The target is a DUF2513 domain-containing protein from Bacillota, possibly a single domain of it.

Target sequence: MKIIRLNNDCVRDLLLAIEENVGLKEYMSIDSLQLKSYSQDDLQYTALKLEEAGYINAKVSKYLDGSMDIYIFSLTWNGHKFLDNIRDNNVWSKTKGIVSKFASVSLDVLEKVAAQVITNMISQQIGQ

Starting nanobody, numbered sequentially along the chain: EVQLVESGGGLVQAGGSLRLSCVASGITFNLVAMAWYRQPPGNERDWVATIIVEIPSYADSVKGRFTVSRDNAKNTLYLQMNSLEPEDTATYYCWDYISAIWGQGTLVTVSS

The predicted pose of the binder on its target:
């Protein structure tokens, strides 16, 4: 039995790849994004969770043998906001350090921690 | 600057209950990732409980007896301690993972 959990780096890398590669009025298969560091299971699971969370627009085609194709159309407005919070390497590194103390976290938890990390970094800059 | 102030400690008999509070002050923020630690007399500081967003976790020694919670409207983290044992005697500290700040501590003494 394979246990699939959200891979946090895959979340960020997939969002970045979508922003970079999926143009206006276009769509791409998730396989065409060339994210070779991740298994197909990780990529597909991550895309499904991002779509469920409202961060991307995607279409899923499921087949009788249990396989599926995922076609990516865009980042949503909330997807752009989330990506903007986590694209900075300092924010991302601190966010991962905090959430790594737990076996698995949802996208909601990841978003809330990242947002608070940013708020704290801004407050430290202003307080200086 | 963020400051954390614990309260609610005191002397209690074994089997009793206490609720600790940790109030955050300074620049306004949400208490997203917080923990309780304790330092028994003459010993190192030990992890007790953590809460991240809505998800708590506990050290094995306190599971089923302690409950961590928070009230973001009051900027307060709580630790409800039930069925206290003499081994729970310690100074209890709150910790904020985001700002990396400790509180000053509140002493809990559990007598037999």
């Amino acid at each position: 039995m394979k246990i699939i959990r959200l891979n946090n780096d895959c979340v960020r890398d997939l969002l970045l790849a979508i922003e970079e590669n999926v143009g206006l009025k276009e769509y791409m298969s998730i396989d065409s994004l060339q994210l070779k560091s991740y298994s197909q299971d990780d990529l597909q699971y991550t895309a499904l969770k991002l779509e469920e969370a409202g961060y991307i627009n995607a279409k899923v085609s499921k087949y009788l043998d249990g396989s599926m194709d995922i076609y990516i159309f865009s980042l949503t407005w909330n997807g752009h906001k989330f990506l903007d919070n986590i694209r900075d390497n300092n924010v991302w590194s601190k966010t991962k350090g905090i959430v790594s103390k737990f076996a698995s976290v949802s996208l909601d938890v990841l978003e809330k921690v990242a947002a608070q990390v940013i708020t704290n970094m801004i407050s430290q800059q202003i307080g200086q | 600057e963020v400051q954390l102030v614990e309260s609610g400690g005191g002397l209690v008999q074994a089997g009793g209950s206490l609720r600790l509070s940790c109030v955050a002050s300074g620049i306004t923020f949400n208490l997203v990732a917080m923990a309780w630690y304790r330092q028994p007399p003459g010993n190192e500081r030990d992890w007790v409980a953590t809460i991240i967003v809505e998800i708590p976790s506990y050290a094995d020694s306190v599971k089923g007896r302690f409950t961590v919670s928070r009230d973001n409207a009051k900027n307060t983290l709580y630790l409800q301690m039930n069925s206290l044992e003499p081994e729970d005697t310690a100074t209890y500290y709150c910790w904020d993972y985001i700002s990396a700040i400790w509180g000053q501590g509140t002493l809990v003494t559990v007598s037999s």

All structures and effects on binding are computed estimates that have not been tested experimentally.

## Step 1: Positions 28, 55 and 99

Changing binder Thr28 to Pro, Ile55 to Gln and Ser99 to Ala increases predicted affinity. In CDR1, Pro28 rests against target Thr119, where threonine had no steady contact. Gln55 in CDR2 brushes target Ser104 instead of Val109, and Ala99 in CDR3, like serine, grazes target Asn120. Binder Tyr97 loses contact with target Ile98. The proline contact may explain the gain, although no change is isolated. This variant becomes the parent.

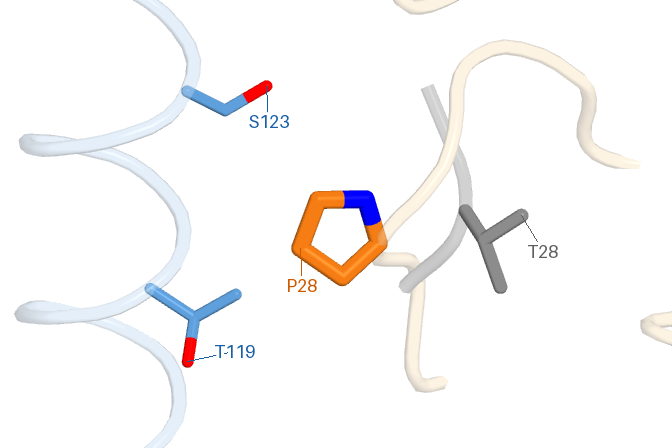
Thr28 to Pro near target Thr119 and Ser123, with the old side chain gray, the new one orange and target residues blue. Here and below, any dashes link polar atoms that lie close in one sampled model; a bond that most other predictions lack is treated as absent in the text.

## Step 2: Position 98

The Ile98 to Tyr variant is thought to leave the binder far less able to bind. This CDR3 isoleucine lies against the target's Ile98, Gln116, Val117 and Asn120, whereas the variant cannot be placed reliably. A long aromatic side chain probably does not fit between these helical residues.

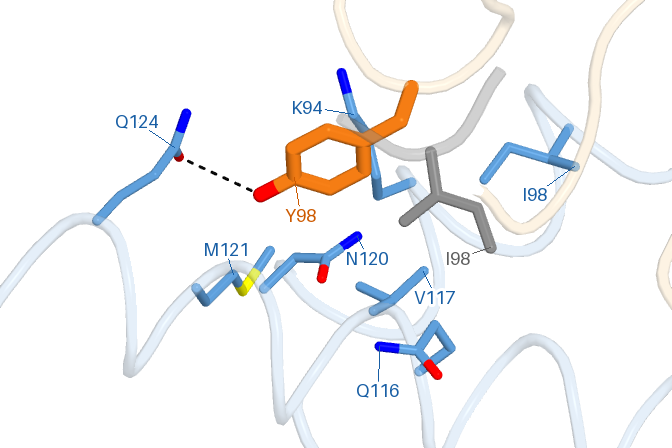
Binder Ile98 to Tyr, with target residues including Ile98, Gln116, Val117 and Asn120.

## Step 3: Position 97

With binder Tyr97 changed to Pro, predicted binding is roughly preserved, and the parent is kept. Tyrosine lies against target Lys101; proline instead meets target Ile98 and forms a backbone hydrogen bond to target Lys94. The nanobody repositions, bringing its Trp47 to target Lys101 and its Ile52 to target Ile98 and Val99, while its Val53 leaves target Val109. These gains may offset the missing aromatic ring.

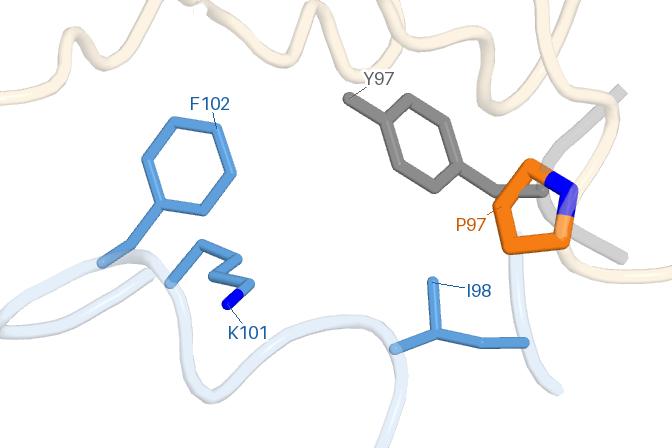
Tyr97 to Pro beside target Ile98, Lys101 and Phe102.

## Step 4: Positions 33, 97 and 98

When binder Ala33 is changed to Gln, Tyr97 to Phe and Ile98 to Leu, the modeled interaction is greatly weakened. No dependable complex emerges. In the parent, Ala33 of CDR1 just reaches target Ile98, so glutamine could crowd the interface. Leucine's different branching or the loss of the tyrosine hydroxyl could also contribute.

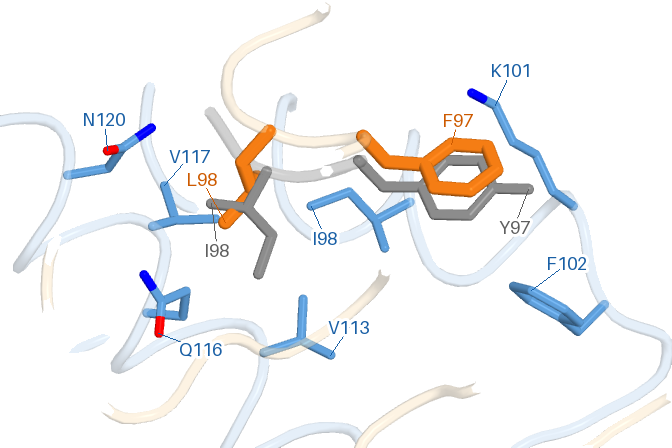
Binder Ile98 to Leu and Tyr97 to Phe, near target Ile98, Lys101, Gln116 and Val117.

## Step 5: Position 29

Changing binder Phe29 to Tyr raises predicted affinity, and the change is carried forward. Phenylalanine only skims target Gln116, whereas tyrosine settles against it. The hydroxyl may make this CDR1 ring a better match for a polar stretch of helix.

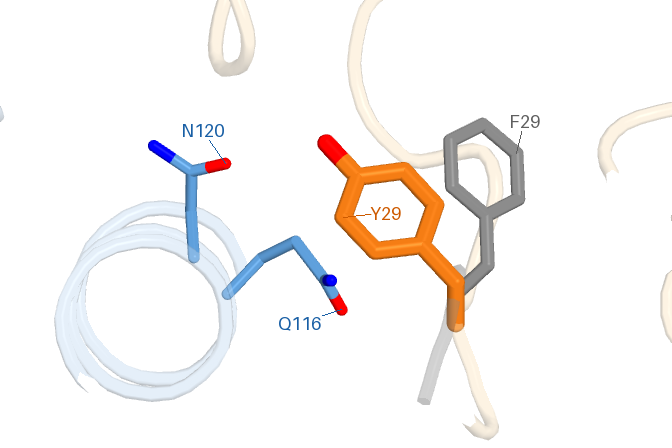
Phe29 to Tyr beside target Gln116 and Asn120.

## Step 6: Positions 32, 53 and 56

The variant with Val32 to Leu, Val53 to Gly and Pro56 to Thr is expected to leave the binder better able to bind, and becomes the parent. Leu32 in CDR1 keeps valine's contacts with target Val113 and Gln116 and extends to Lys112. In CDR2, Gly53 gives up target Lys112 and most contact with Val109, while Thr56 gains a light touch on target Phe102.

Binder Pro28, Tyr29 and Ile52 pick up contacts with target Thr119, Asn120 and Ile98, respectively. Binder Ile27, Ile52 and Ile98 lose target Ser123, Val109 and Ile98, respectively. Leucine may fill space that glycine vacates, but their contributions cannot be separated.

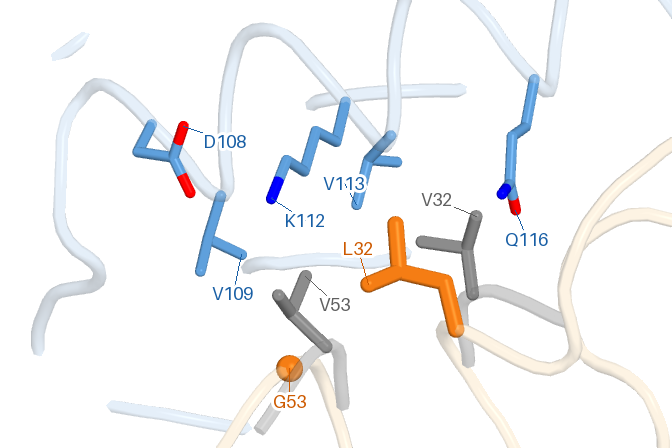
Val32 to Leu and Val53 to Gly, near target Val109, Lys112, Val113 and Gln116.

## Step 7: Position 52

With binder Ile52 changed to Leu, computed binding is essentially preserved, and the parent stays. Both CDR2 side chains contact target Phe102, but leucine exchanges target Ile98 for Val99 and Val109. This hydrophobic patch appears to accept either shape.

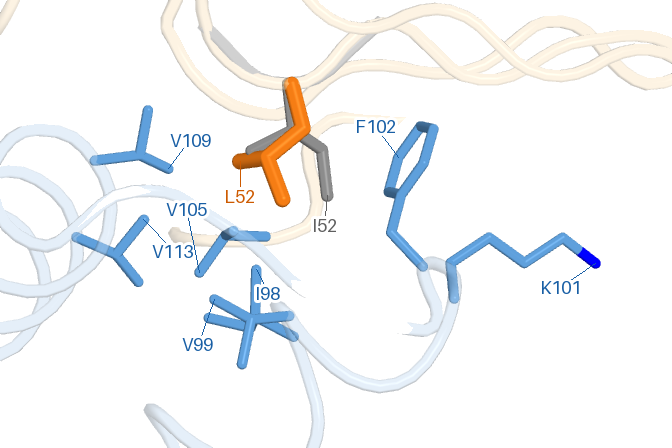
Ile52 to Leu among target Ile98, Val99, Phe102 and Val109.

## Step 8: Position 57

In the binder Ser57 to Trp variant, the predicted interaction is about as strong as the parent's, and the change is not adopted. Tryptophan retains this CDR2 position's contact with target Phe102, adds Val105 and hydrogen-bonds to the Ala103 backbone. Binder Ile52 and Gln55 reach target Val109, and Gln55 bonds to the target's Ser106 backbone. However, they lose target Ile98 and Phe102, respectively, and binder Asn30 loses its backbone hydrogen bond to target Gln116. The gains and losses seem to cancel.

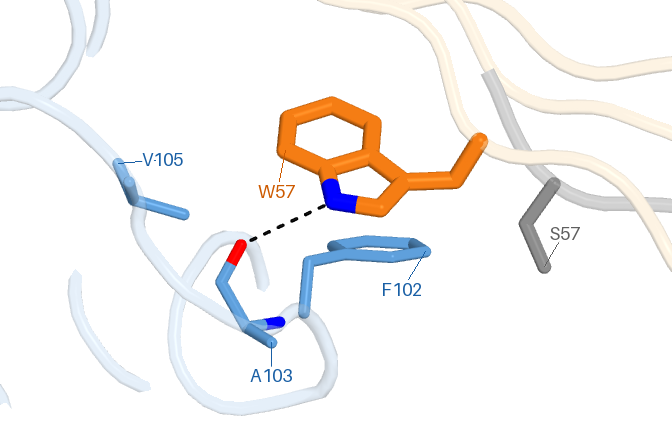
Ser57 to Trp beside target Phe102, Ala103 and Val105.

## Step 9: Position 28

Changing binder Pro28 to Met lowers predicted affinity. Methionine finds no steady partner in place of target Thr119. Binder Asn30 also loses its backbone bond to target Gln116, although binder Ile52 gains target Val109. Proline's compact, rigid ring may hold CDR1 against the helix better than a flexible chain does.

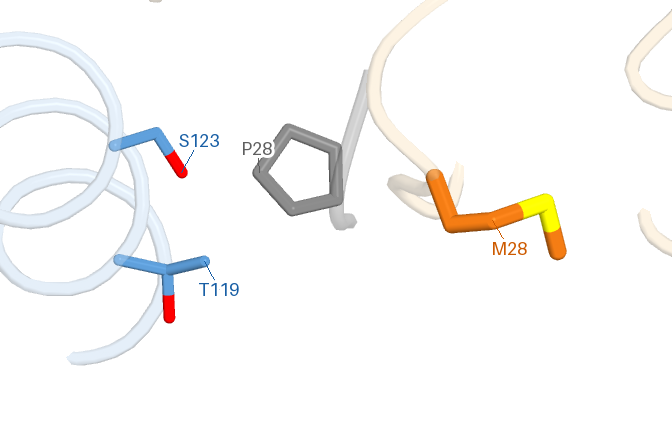
Pro28 to Met near target Thr119 and Ser123.

## Step 10: Position 57

The Ser57 to Lys variant is predicted to leave the binder better able to bind, and becomes the parent. Lysine keeps the contact with target Phe102 and adds a hydrogen bond to the backbone of target Lys101, while binder Asn30 loses its backbone bond to target Gln116. A long, flexible chain ending in an amine plausibly reaches a carbonyl that serine cannot. Tryptophan also bonded to target backbone without benefit, so placement probably matters.

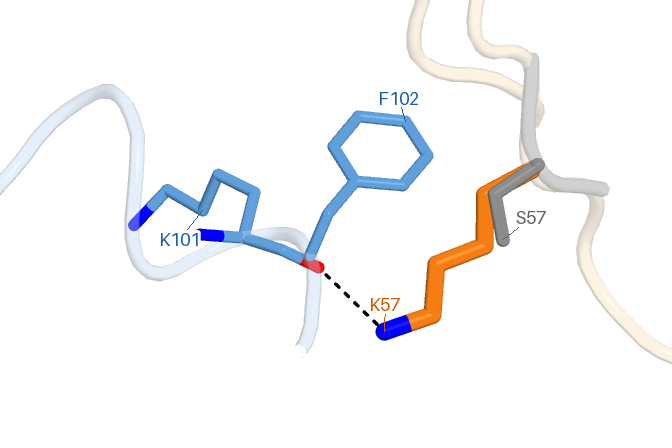
Ser57 to Lys beside target Lys101 and Phe102.

## Step 11: Position 52

With binder Ile52 changed to Met, modeled binding is about the same, and the parent is retained. Methionine keeps target Ile98 and Phe102 and trades Lys101 for Val99 and Val109. Binder Trp47 and Thr50 take over target Lys101 from Tyr97; binder Asn30 regains its backbone bond to target Gln116, and binder Tyr29 leaves target Thr119. Again, a similarly sized nonpolar residue seems sufficient.

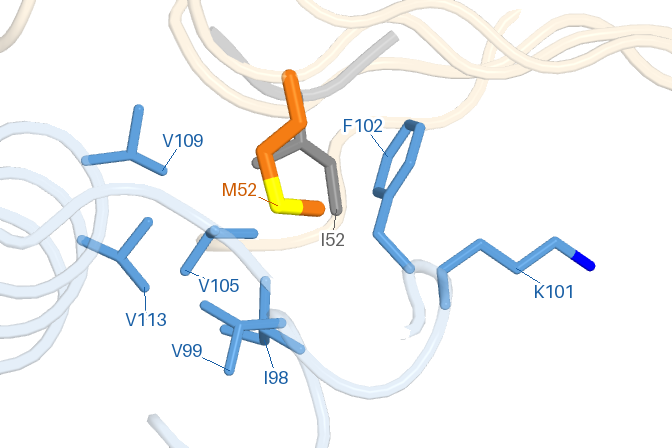
Ile52 to Met among target Ile98, Val99, Lys101, Phe102 and Val109.

## Step 12: Position 30

In the binder Asn30 to Ser variant, the computed interaction is preserved, and the parent stands. Asparagine in CDR1 only grazes target Gln116, whereas serine hydrogen-bonds to it through both backbone and side chain. These bonds may merely replace ones to water, which would explain the lack of gain.

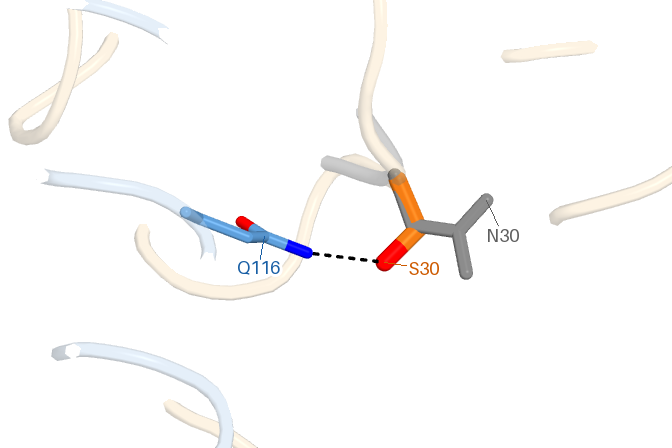
Asn30 to Ser beside target Gln116.

## Step 13: Positions 28, 55 and 57

Changing binder Pro28 to Lys, Gln55 to Phe and Lys57 to Ser decreases predicted affinity. Lys28 loses target Thr119. Phe55 keeps target Phe102 and Val105 and adds Val109, but cannot make glutamine's hydrogen bond to the Ser104 backbone. Ser57 still contacts target Phe102 but forfeits the bond to Lys101. Steps 9 and 10 suggest costs at positions 28 and 57, so the effect of phenylalanine itself remains unknown.

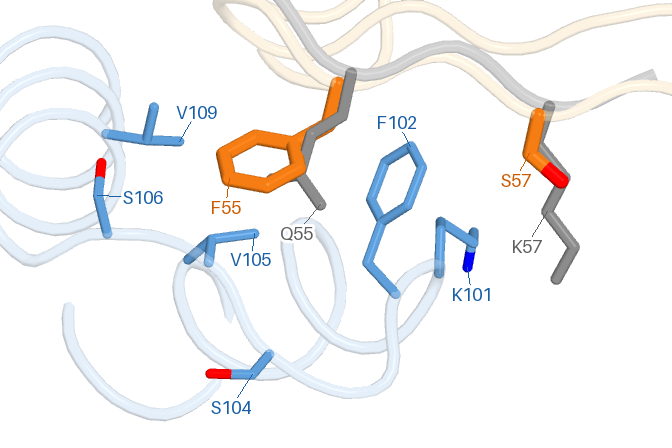
Gln55 to Phe and Lys57 to Ser, near target Lys101, Phe102, Ser104, Val105 and Val109.

## Step 14: Positions 30, 52 and 99

The variant with Asn30 to Ser, Ile52 to Thr and Ala99 to Tyr is thought to leave the binder much less able to bind. Its placement on the target is unreliable. Ser30 was tolerated alone, which points to the other changes. Threonine offers less nonpolar surface to target Ile98 and Phe102, and tyrosine may be too bulky where alanine just reaches target Asn120 and Gln124.

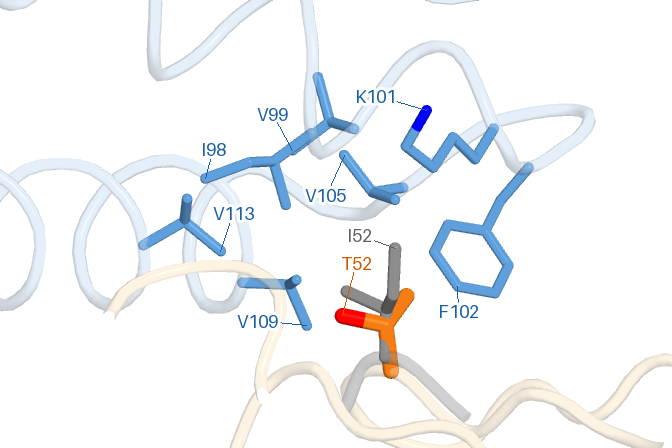
Ile52 to Thr near target Ile98, Lys101 and Phe102.

## Step 15: Positions 32, 53 and 97

With binder Leu32 changed to Trp, Gly53 to His and Tyr97 to Arg, predicted binding is sharply diminished. Trp32 keeps target Lys112 and Gln116 but loses Val113, while His53 contacts target Val109 more fully than glycine does. Arg97 replaces contacts along target Ile98 and Lys101 with hydrogen bonds to the backbone of target Gly97 and Ile98. Binder Tyr29, Ile52 and Gln55 lose target Thr119, Lys101 and Val105, respectively. The added bulk may unseat the loops, although no single change can be blamed.

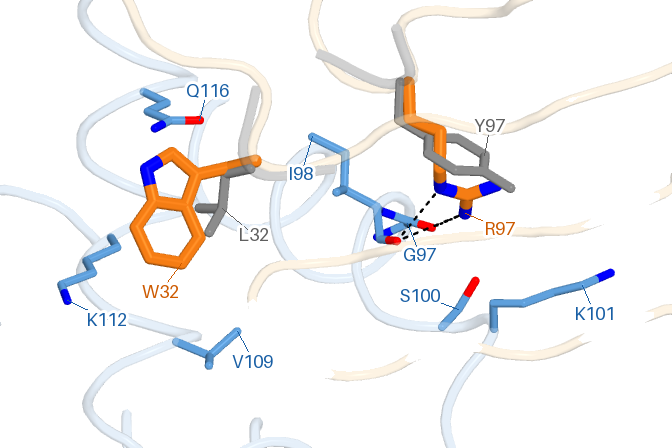
Tyr97 to Arg and Leu32 to Trp, near target Gly97, Ile98, Lys101, Lys112 and Gln116.

## Step 16: Position 52

In the binder Ile52 to Glu variant, the modeled interaction is greatly weakened. Glutamate remains against target Ile98 and Phe102 but loses Lys101. In CDR1, Pro28 and Tyr29 lose target Thr119, and Tyr29 also loses Gln116. Since leucine and methionine are tolerated, the likely cost is burying a charge in a hydrophobic patch.

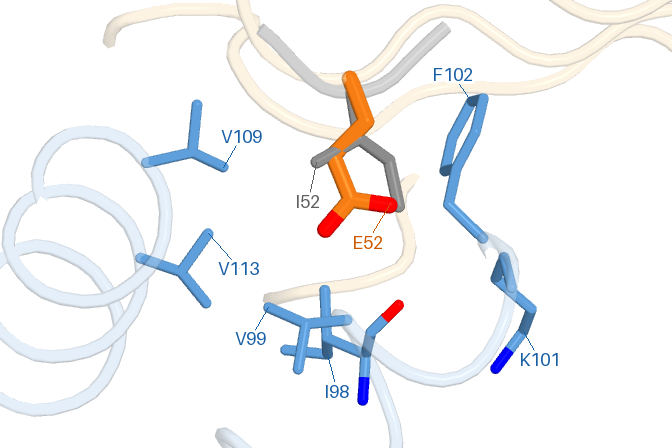
Ile52 to Glu among target Ile98, Val99, Lys101 and Phe102.

## Step 17: Position 97

Changing binder Tyr97 to Trp reduces predicted affinity. Both rings lie against target Ile98 and Lys101, but the neighboring binder Ile98 loses its backbone hydrogen bond to target Asn120. The larger ring may displace CDR3, whereas the small proline in step 3 could be accommodated.

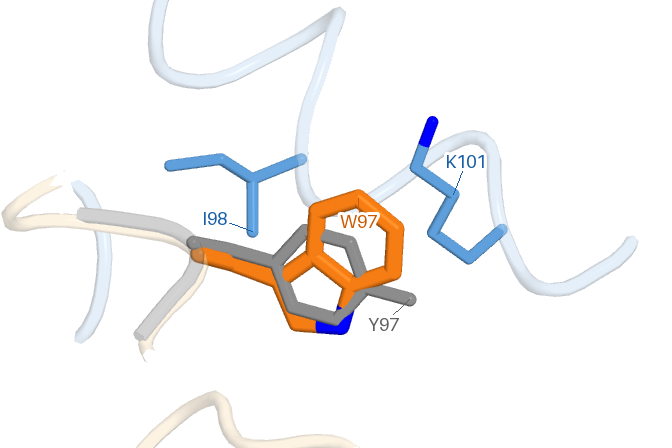
Tyr97 to Trp beside target Ile98 and Lys101.

## Step 18: Positions 30, 56 and 99

The variant with Asn30 to Ser, Thr56 to Phe and Ala99 to Glu is expected to leave the binder less able to bind. Ser30 again bonds to target Gln116, and Phe56, like threonine, only brushes target Phe102. Glu99 hydrogen-bonds to target Asn120, and binder Thr50 gains target Lys101. However, binder Tyr29 and Ile98 lose their contact and backbone bond, respectively, with target Asn120, and binder Pro28 leaves target Thr119. Glutamate may compete for Asn120, but its effect is not isolated.

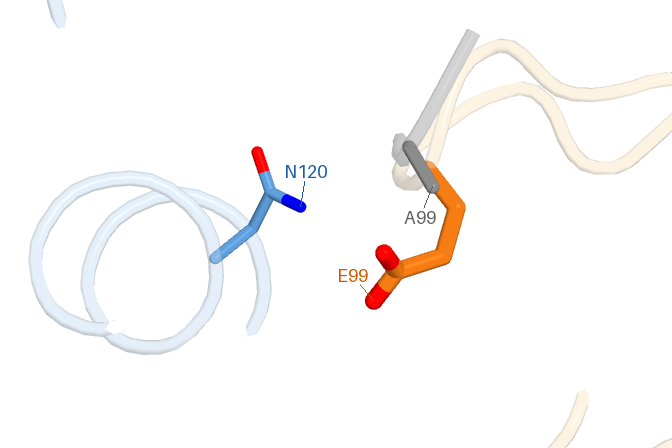
Ala99 to Glu beside target Asn120.

## Step 19: Positions 52, 55 and 97

With binder Ile52 changed to Glu, Gln55 to Arg and Tyr97 to Val, computed binding is severely diminished. No trustworthy arrangement is found from which to read new contacts. Glu52 alone caused a large predicted loss in step 16, so little can be concluded about arginine or valine.

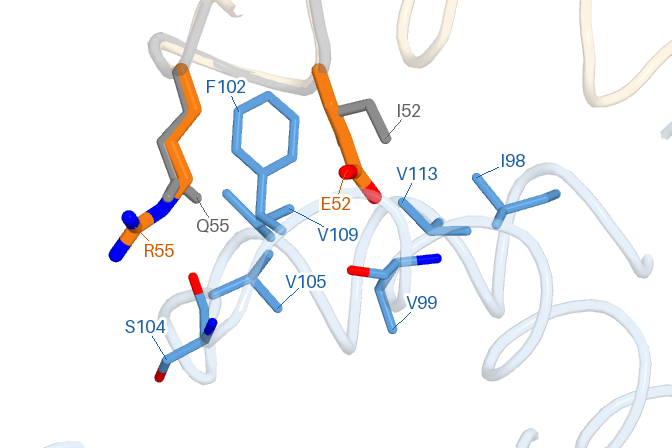
Ile52 to Glu and Gln55 to Arg, laid onto the parent's pose near target Ile98, Phe102, Ser104 and Val105.

## Resulting design and target preferences

The best design overall is the parent from step 10, with a confidently modeled interface and far better predicted binding than the start. It carries Thr28 to Pro, Phe29 to Tyr, Val32 to Leu, Val53 to Gly, Ile55 to Gln, Pro56 to Thr, Ser57 to Lys and Ser99 to Ala.

Final sequence: EVQLVESGGGLVQAGGSLRLSCVASGIPYNLLAMAWYRQPPGNERDWVATIIGEQTKYADSVKGRFTVSRDNAKNTLYLQMNSLEPEDTATYYCWDYIAAIWGQGTLVTVSS

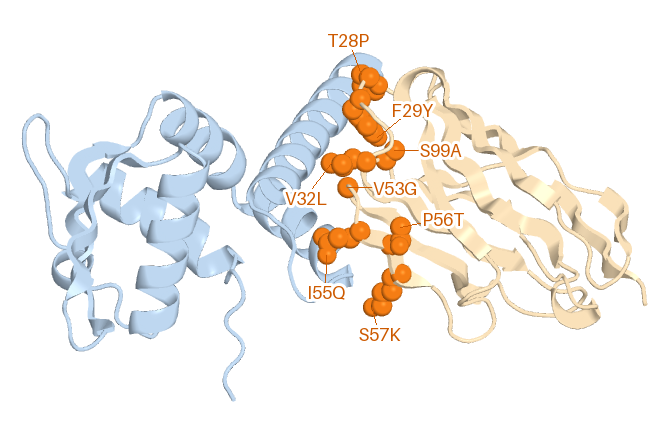
The final complex, with the target pale blue, the binder pale orange and side chains that differ from the start as orange spheres.

Around target Ile98, Lys101 and Phe102, the predictions favor a medium-sized nonpolar residue at binder position 52, with Thr50 alongside and Tyr97 nearby, although proline can replace the tyrosine. Binder Gln55 and Lys57 flank target Phe102 and hydrogen-bond to the backbone of target Ser104 and Lys101, respectively. Along the target helix from Lys112 to Asn120, the predictions favor rigid Pro28, polar aromatic Tyr29 and aliphatic Leu32 and Ile98 on the binder.

They disfavor glutamate at binder position 52, methionine at 28, tryptophan at 97 and tyrosine at 98. Large residues at 32, 33, 53 and 99 are also suspect, though tested only in combination. Extra contacts and hydrogen bonds do not reliably improve predicted binding, particularly when existing ones are lost to make them.